# A helical binder on the biotin carboxyl carrier protein, residue by residue

## The surface under the binder

The target is the biotin carboxyl carrier protein of acetyl-CoA carboxylase from an Actinomycetes bacterium, and the binder covers a mostly hydrophobic patch of it. Every structure and binding effect described here is a computed estimate, and only experiments could confirm it.

Target sequence: MAEERKDGDSAALDGGHPIKAPLVGTFYRSSQPGAPPFVNEGDTVDAGQTVGIVEAMKLMNQVQADQAGKVSKILAEDGDWVEFEQTLMLLEPAG

Starting binder sequence: SMIKKFVEAFYDRARATSDVNELIDIFLDLLDDMAKMSDDELKEALRELKKYDPNSDRFLLTFMKLHGFSEELYDRVENIANQ

Backbone model:
């Protein structure tokens, strides 16, 4: 029940900053099949860093982190259909 | 056809950018131009777009709804998709 830890986190409700899908489409964690993922859980990212791709109407759209942080959880799986504003992953605050 | 070339030009333009905000603007421009089409032209445009991605009409309907685009175009596209 305290499983979320967000309620008990010292960050108080800031269990993570969501990185959201900018368009509806298919989510990919890497630039092409077989390539390593852009990011993994535990990685530190900078603002503007590419963290995934959403393919819309066969157009590839880079998903960029809007702030620096540490990837705490990746919620969308490779190949998932994602919706506009769907949370793809969470960042912990950088500081 | 003119519509086929129009769709090809949309994809050429859309493929040239890596900026999602620019891509959104390109989709909005596409929809603005589609709103000016006759129903026959619009049907052809949707058919051409579906050659690139069979889910194009579903995407455009979702996009229009989420971005608050014209209800009139939305209804026309939905009508064609149900034909």
């Amino acid at each position: 029940m305290a499983e979320e830890r967000k309620d008990g986190d010292s960050a108080a409700l800031d269990g993570g900053h969501p990185i959201k899908a900018p368009l509806v489409g298919t989510f990919y964690r890497s630039s092409q099949p077989g390539a390593p993922p852009f990011v993994n859980e535990g990685d530190t990212v900078d603002a503007g860093q590419t963290v995934g791709i959403v393919e819309a109407m066969k157009l590839m759209n880079q998903v960029q982190a809007d702030q620096a942080g540490k990837v705490s959880k990746i919620l969308a799986e490779d190949g998932d259909w994602v919706e506009f504003e769907q949370t793809l992953m969470l960042l912990e605050p950088a500081g | 056809s003119m519509i086929k070339k129009f769709v090809e030009a949309f994809y050429d333009r859309a493929r040239a950018t890596s900026d999602v905000n620019e891509l959104i603007d390109i989709f909005l421009d596409l929809l603005d131009d589609m709103a000016k089409m006759s129903d026959d032209e619009l049907k052809e445009a949707l058919r051409e777009l579906k050659k690139y991605d069979p889910n194009s009409d579903r995407f455009l309907l979702t996009f229009m709804k989420l971005h608050g685009f014209s209800e009139e175009l939305y209804d026309r596209v939905e009508n064609i998709a149900n034909q």

The target's Met57 and Leu59 sit near the middle of the patch, with Pro22, Leu23 and Val24 on one side and Trp81 and Phe84 on another. Charge lies among these greasy groups: Glu55, Lys58 and Glu83. The binder is a small bundle of helices. Helices 1, 2 and 4 supply most of its contacts, helix 3 adds Leu49, and a loop places Asp53 beside Met57 and Lys58. Each candidate below is made from the running best, which changes only when a candidate is predicted to improve on it.

## Helix 4 beside Glu83

The first candidate carries two mutations on helix 4 of the binder, Asn55 to Asp and Thr62 to Glu. Asn55 has no steady contact with the target, while Thr62 packs against the target's Val24. The predicted effect is positive, and both mutations enter the running best. Asp55 still makes no steady contact, and Glu62 lies close to the target's Glu83, a like charge that should not help by itself. The contacts therefore leave the gain unexplained, and the two mutations are not separated.

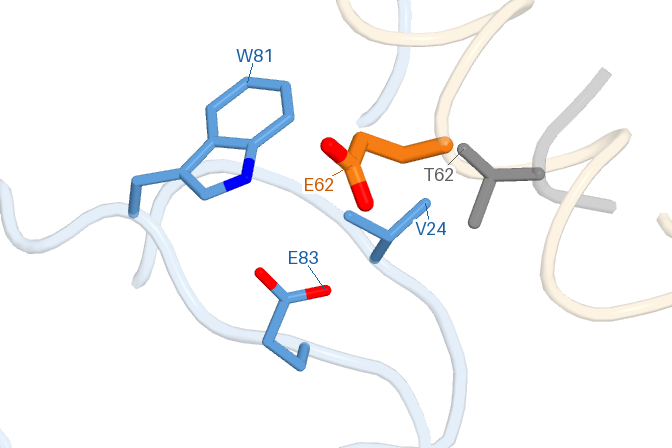
Thr62 to Glu near the target's Val24, Trp81 and Glu83, with the old side chain in gray, the new one in orange and the target's residues in blue. Each close-up shows one of several predicted models, with close polar atoms joined by dashes; the text follows the consensus of the predictions, so the two can differ.

## Hydrophobic contacts along the helices

The next candidate has a single mutation on helix 3, Leu49 to Phe. Leu49 packs against the target's Met57. Computed binding stays about level, so the running best keeps Leu49. Phe49 holds the same contact, and the binder's Ser56 now packs on Met57 too. Both side chains are hydrophobic, which probably explains why the exchange matters little.

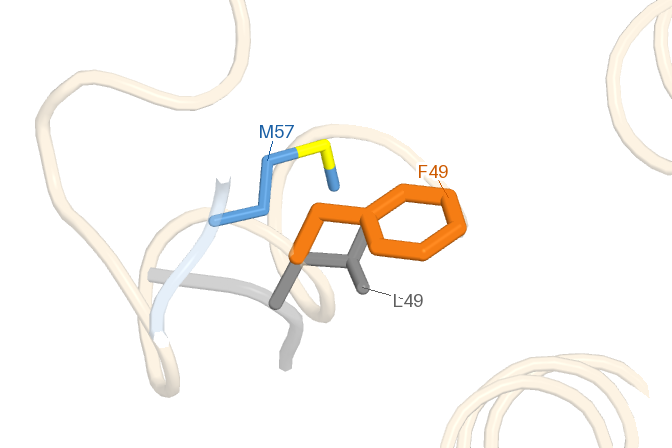
Leu49 to Phe beside the target's Met57.

Two mutations come next: Val20 to Ile on helix 2 and Asp53 to Glu in the loop. Val20 packs on the target's Pro22 and Leu23. Asp53 packs on Met57 and Lys58, and its side chain hydrogen-bonds to the backbone of both. By the score this candidate is inferior, and neither mutation is kept. Ile20 adds a contact with the target's Asn61, and Glu53 forms a salt bridge with Lys58 but loses the backbone hydrogen bonds. That loss may be the cost, though the pair was tested together.

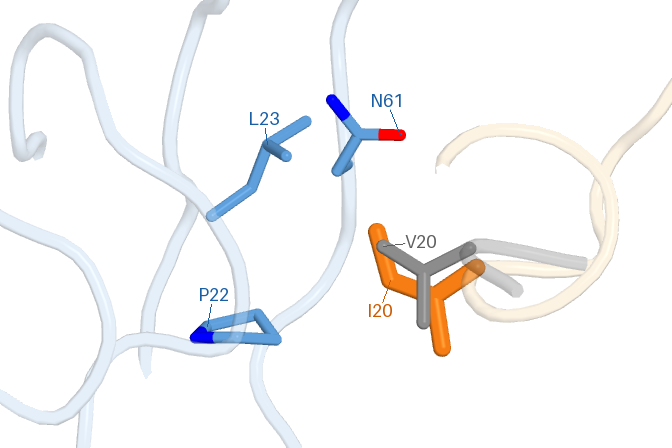
Val20 to Ile near the target's Pro22, Leu23 and Asn61.

Four mutations are then combined: Lys5 to Asp, Ala35 to Glu, Leu60 to Ile and Asn79 to Lys. Only Leu60, on helix 4, has a steady contact, packing on the target's Met57. The modelled interaction is essentially unchanged, and the running best stands. Ile60 still packs on Met57, and the other three new residues remain without steady contacts. Swapping one aliphatic side chain for another of equal size is a mild change, which fits the result.

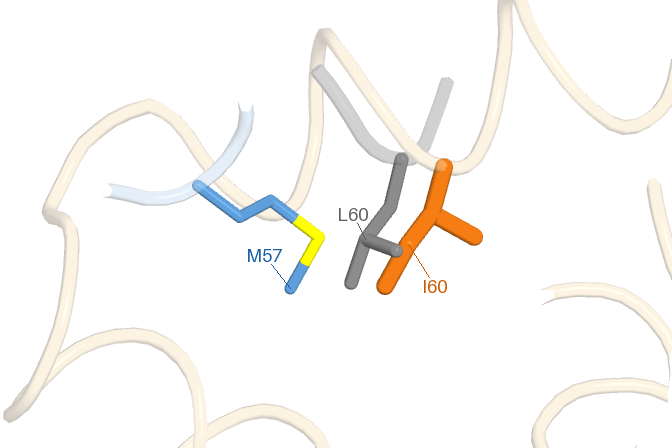
Leu60 to Ile beside the target's Met57.

Farther along helix 4, Leu66 to Ile is tried alone. Leu66 packs on the target's Phe84. The predicted effect is close to nil, and Leu66 stays. Ile66 also packs on Phe84, as might be expected from a side chain of the same size and greasiness.

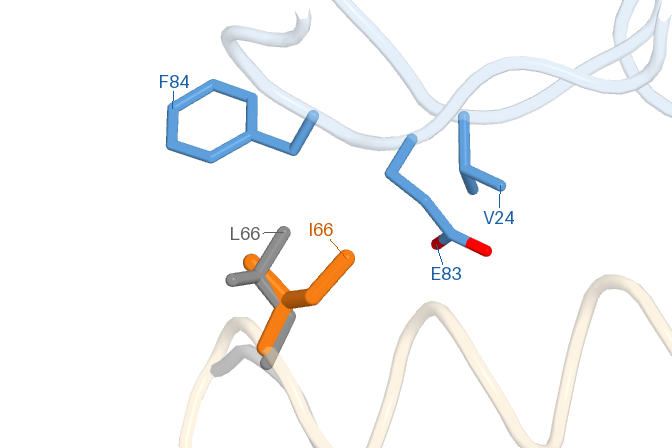
Leu66 to Ile near the target's Val24, Glu83 and Phe84.

## Around Met57 and Lys58

Helix 1 and helix 3 change together in the next candidate, with Tyr11 to Thr and Leu49 to Met. Tyr11 packs on the target's Leu59, and its side chain hydrogen-bonds to the backbone of Met57; Leu49 packs on Met57. This candidate is expected to be a far weaker binder, and it is dropped. The model does not settle on a reliable placement, so there are no new contacts to read. Thr is much smaller than Tyr and has no ring, a plausible source of trouble, but the Met mutation could also contribute.

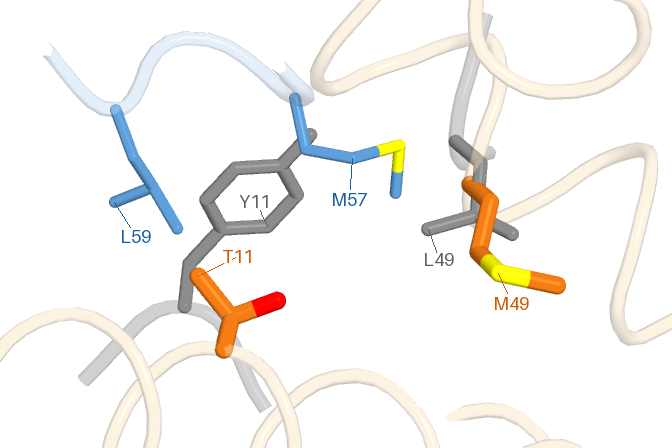
Tyr11 to Thr and Leu49 to Met near the target's Met57 and Leu59.

Ser56, at the start of helix 4, makes only slight contact with the target's Met57. The mutation here is Ser56 to Leu. Computed binding falls sharply, and Ser56 is retained. Leu56 does pack on Met57, and the binder's Phe10 and Phe27 gain contacts, but Leu60 loses its own contact with Met57. The larger side chain may crowd its neighbour, although the contacts explain so large a drop only in part.

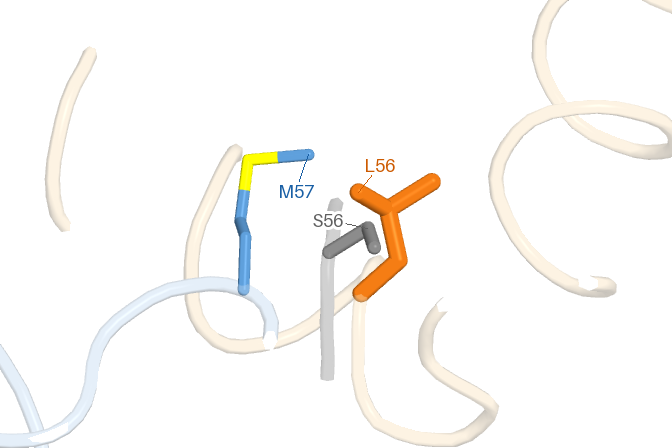
Ser56 to Leu beside the target's Met57.

Another pair joins Arg15 to Asn on helix 1 with Phe27 to Asp on helix 2. Arg15 only grazes the target's Leu59, whereas Phe27 packs on Met57. The modelled interaction becomes much weaker, and neither mutation is carried forward. Again the binder has no dependable predicted position. A charged Asp in place of an aromatic ring on a greasy surface is the likelier cause, but the pair was not split.

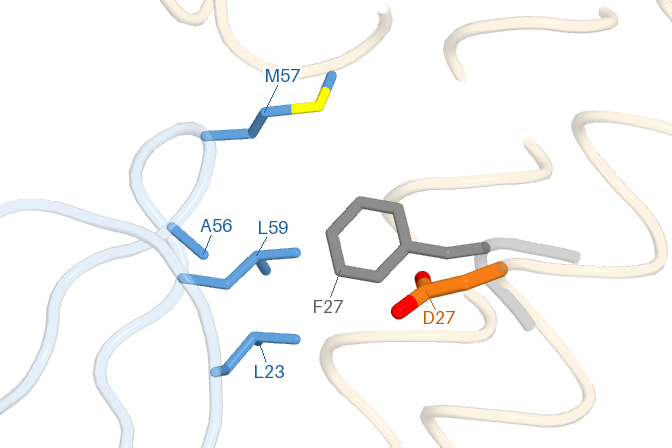
Phe27 to Asp, laid onto the earlier design's pose, near the target's Leu23, Ala56, Met57 and Leu59.

Four mutations follow at once: Ala14 to Val, Leu23 to Ile, Asp53 to Glu and Leu60 to Phe. In the binder, Ala14 and Leu23 pack on the target's Leu59, Leu60 packs on Met57, and Asp53 makes its backbone hydrogen bonds and packing contacts at Met57 and Lys58. The predicted effect is strongly negative, and the running best is unchanged. No trustworthy arrangement emerges, so the contacts cannot show which mutation, or which combination, is responsible.

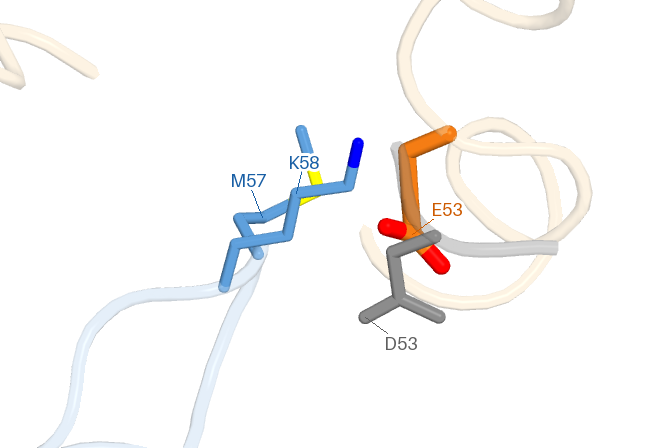
Asp53 to Glu near the target's Met57 and Lys58.

## Helix 4 and its neighbours

The next candidate returns to position 62 with Glu62 to Asn. Glu62 lies near the target's Glu83, a like charge. Computed binding goes down, and Glu62 stays. Asn62 packs on the target's Trp81 and removes the like charge, so the listed contacts do not account for the loss.

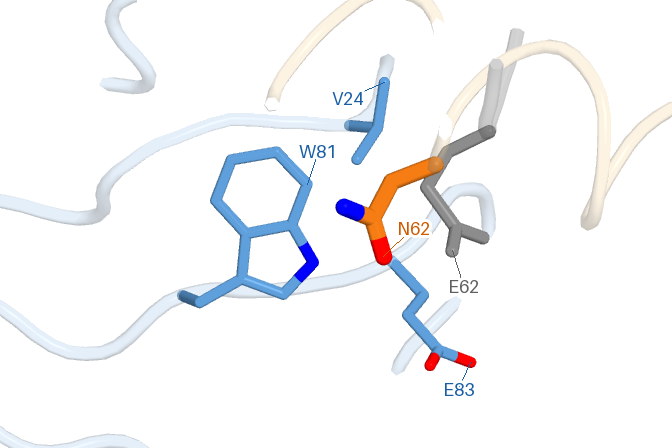
Glu62 to Asn near the target's Val24, Trp81 and Glu83.

Phe59, also on helix 4, reaches the target's Leu23, Val24, Ala56 and Met57. It is replaced in the mutation Phe59 to Ile. The result is a weaker predicted binder, and Phe59 remains. Ile59 keeps Val24, Ala56 and Met57 and gains Trp81, but gives up Leu23. Losing the broad aromatic ring probably outweighs the contacts gained.

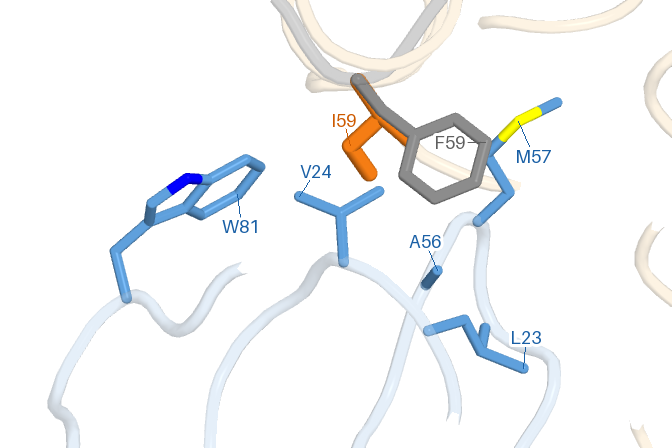
Phe59 to Ile among the target's Leu23, Val24, Ala56, Met57 and Trp81.

Phe10 to Thr on helix 1 is paired with Tyr52 to Asp on helix 3. Phe10 lightly touches the target's Met57 and Leu59, and Tyr52 lightly touches Lys58. By the score the candidate is greatly inferior, and both mutations are discarded. Thr10 has no steady contact, Asp52 still only brushes Lys58, and the binder's Leu60 loses Met57, although Glu62 gains a hydrogen bond to Trp81. The loss of a large hydrophobic group at position 10 may matter most, but the pair leaves this open.

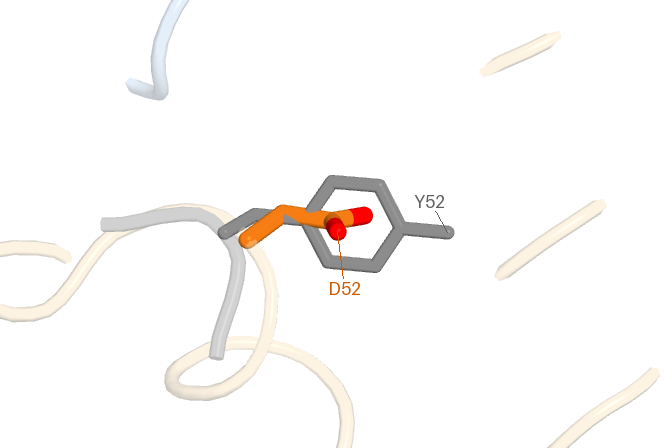
Tyr52 to Asp, with no target residue close enough to be drawn.

Arg15 to His is then combined with Asp53 to Glu. Arg15 grazes the target's Leu59, and Asp53 holds the backbone of Met57 and Lys58 through its side chain. This candidate is expected to be a weaker binder, and it is set aside. His15 packs on Leu59. Glu53 gains a salt bridge with Lys58 but loses the backbone hydrogen bonds and comes close to the target's Glu55. Those two changes at position 53 could explain the decline, if His15 is not to blame.

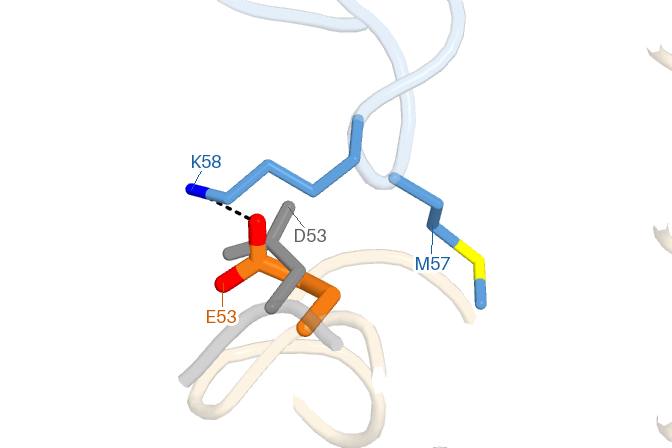
Asp53 to Glu near the target's Met57 and Lys58.

## Phe84, the loop and helix 3

Position 66 is changed again, this time with Leu66 to Ala. Leu66 packs on the target's Phe84. The modelled interaction gets much stronger, and Ala66 joins the running best. Ala66 still packs on Phe84, while Glu62 now packs on Val24 and hydrogen-bonds to Trp81, and Ser56 packs on Met57. A smaller side chain may let helix 4 settle more closely against the target.

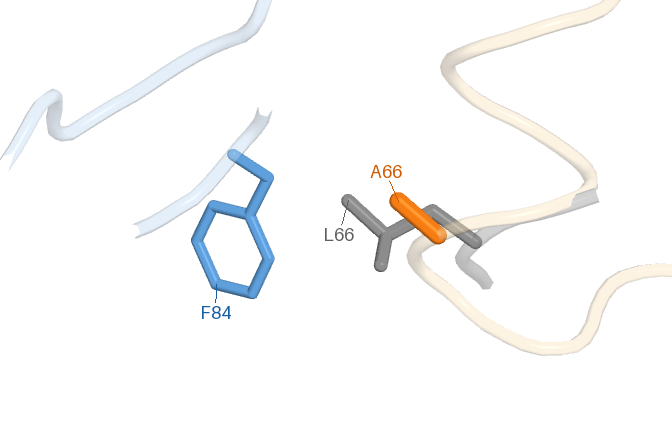
Leu66 to Ala beside the target's Phe84.

In the loop, Asp53 to Tyr is tested alone. Asp53 hydrogen-bonds to the backbone of the target's Met57 and packs on Met57 and Lys58. The predicted effect is negative, and Asp53 is kept. Tyr53 packs on the same two residues but lacks the hydrogen bond, and the binder's Tyr11 and Leu60 lose contacts with Leu59 and Met57. The bulkier ring seems a poor substitute for a small, charged side chain here.

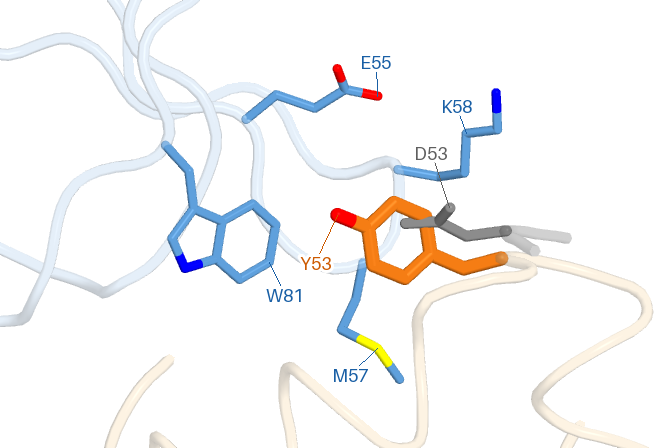
Asp53 to Tyr near the target's Glu55, Met57, Lys58 and Trp81.

The next candidate combines Leu49 to Phe, Lys50 to His and Tyr52 to Ile on helix 3 with Ala81 to Val on helix 5. Leu49 packs on the target's Met57, Tyr52 lightly touches Lys58, and the other two have no steady contact. Computed binding goes up, and all four mutations are adopted. Phe49 keeps Met57, Ile52 packs more firmly on Lys58, Phe10 packs on Leu59, and Asp53 hydrogen-bonds to the backbone of Lys58 as well as Met57, despite sitting near Glu55. The firmer contact at position 52 may help, but the four are not separated.

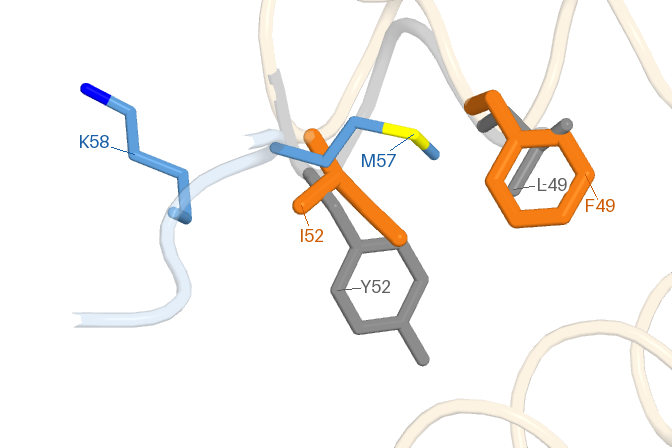
Leu49 to Phe and Tyr52 to Ile near the target's Met57 and Lys58.

## The complete interface

This last candidate is the overall best, and it is predicted to bind far more strongly than the starting design.

Final binder sequence: SMIKKFVEAFYDRARATSDVNELIDIFLDLLDDMAKMSDDELKEALREFHKIDPDSDRFLLEFMKAHGFSEELYDRVENIVNQ

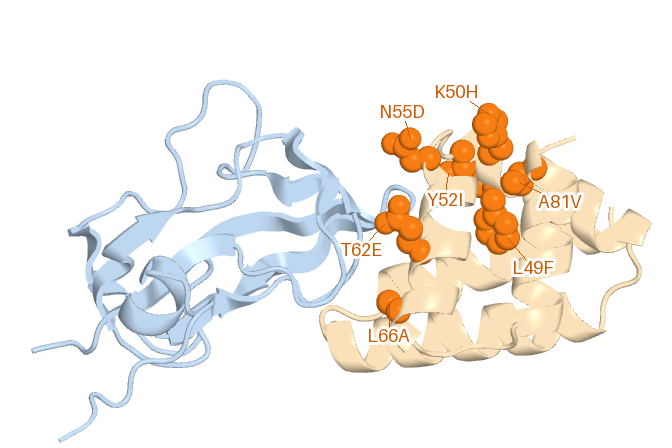
The whole final complex, with the target in pale blue, the binder in pale orange and the side chains that differ from the start as orange spheres.

## What this target wants from a binder

The predictions favor a hydrophobic face with a few well-placed polar groups. Phe59 is the clearest anchor: it covers the target's Leu23, Val24, Ala56 and Met57, and Ile is a weaker substitute. Phe10, Tyr11 and Phe27 appear to need their large aromatic side chains around Met57 and Leu59, although each was replaced only alongside another mutation. Position 49 accepts Leu or Phe.

Size matters as much as greasiness. Against Phe84, Ala66 is strongly favored over Leu, and Ile does no better than Leu. Beside Met57, small Ser56 is far preferable to Leu.

In the loop, Asp53 suits the backbone of Met57 and Lys58. Tyr is worse there, and Glu appears only in candidates that lose, always with other mutations. At position 62, Glu is favored over Asn for reasons the contacts do not settle. The designs to avoid, by these predictions, put charge in place of the central aromatic rings, add bulk at positions 56 or 66, or trade away Asp53.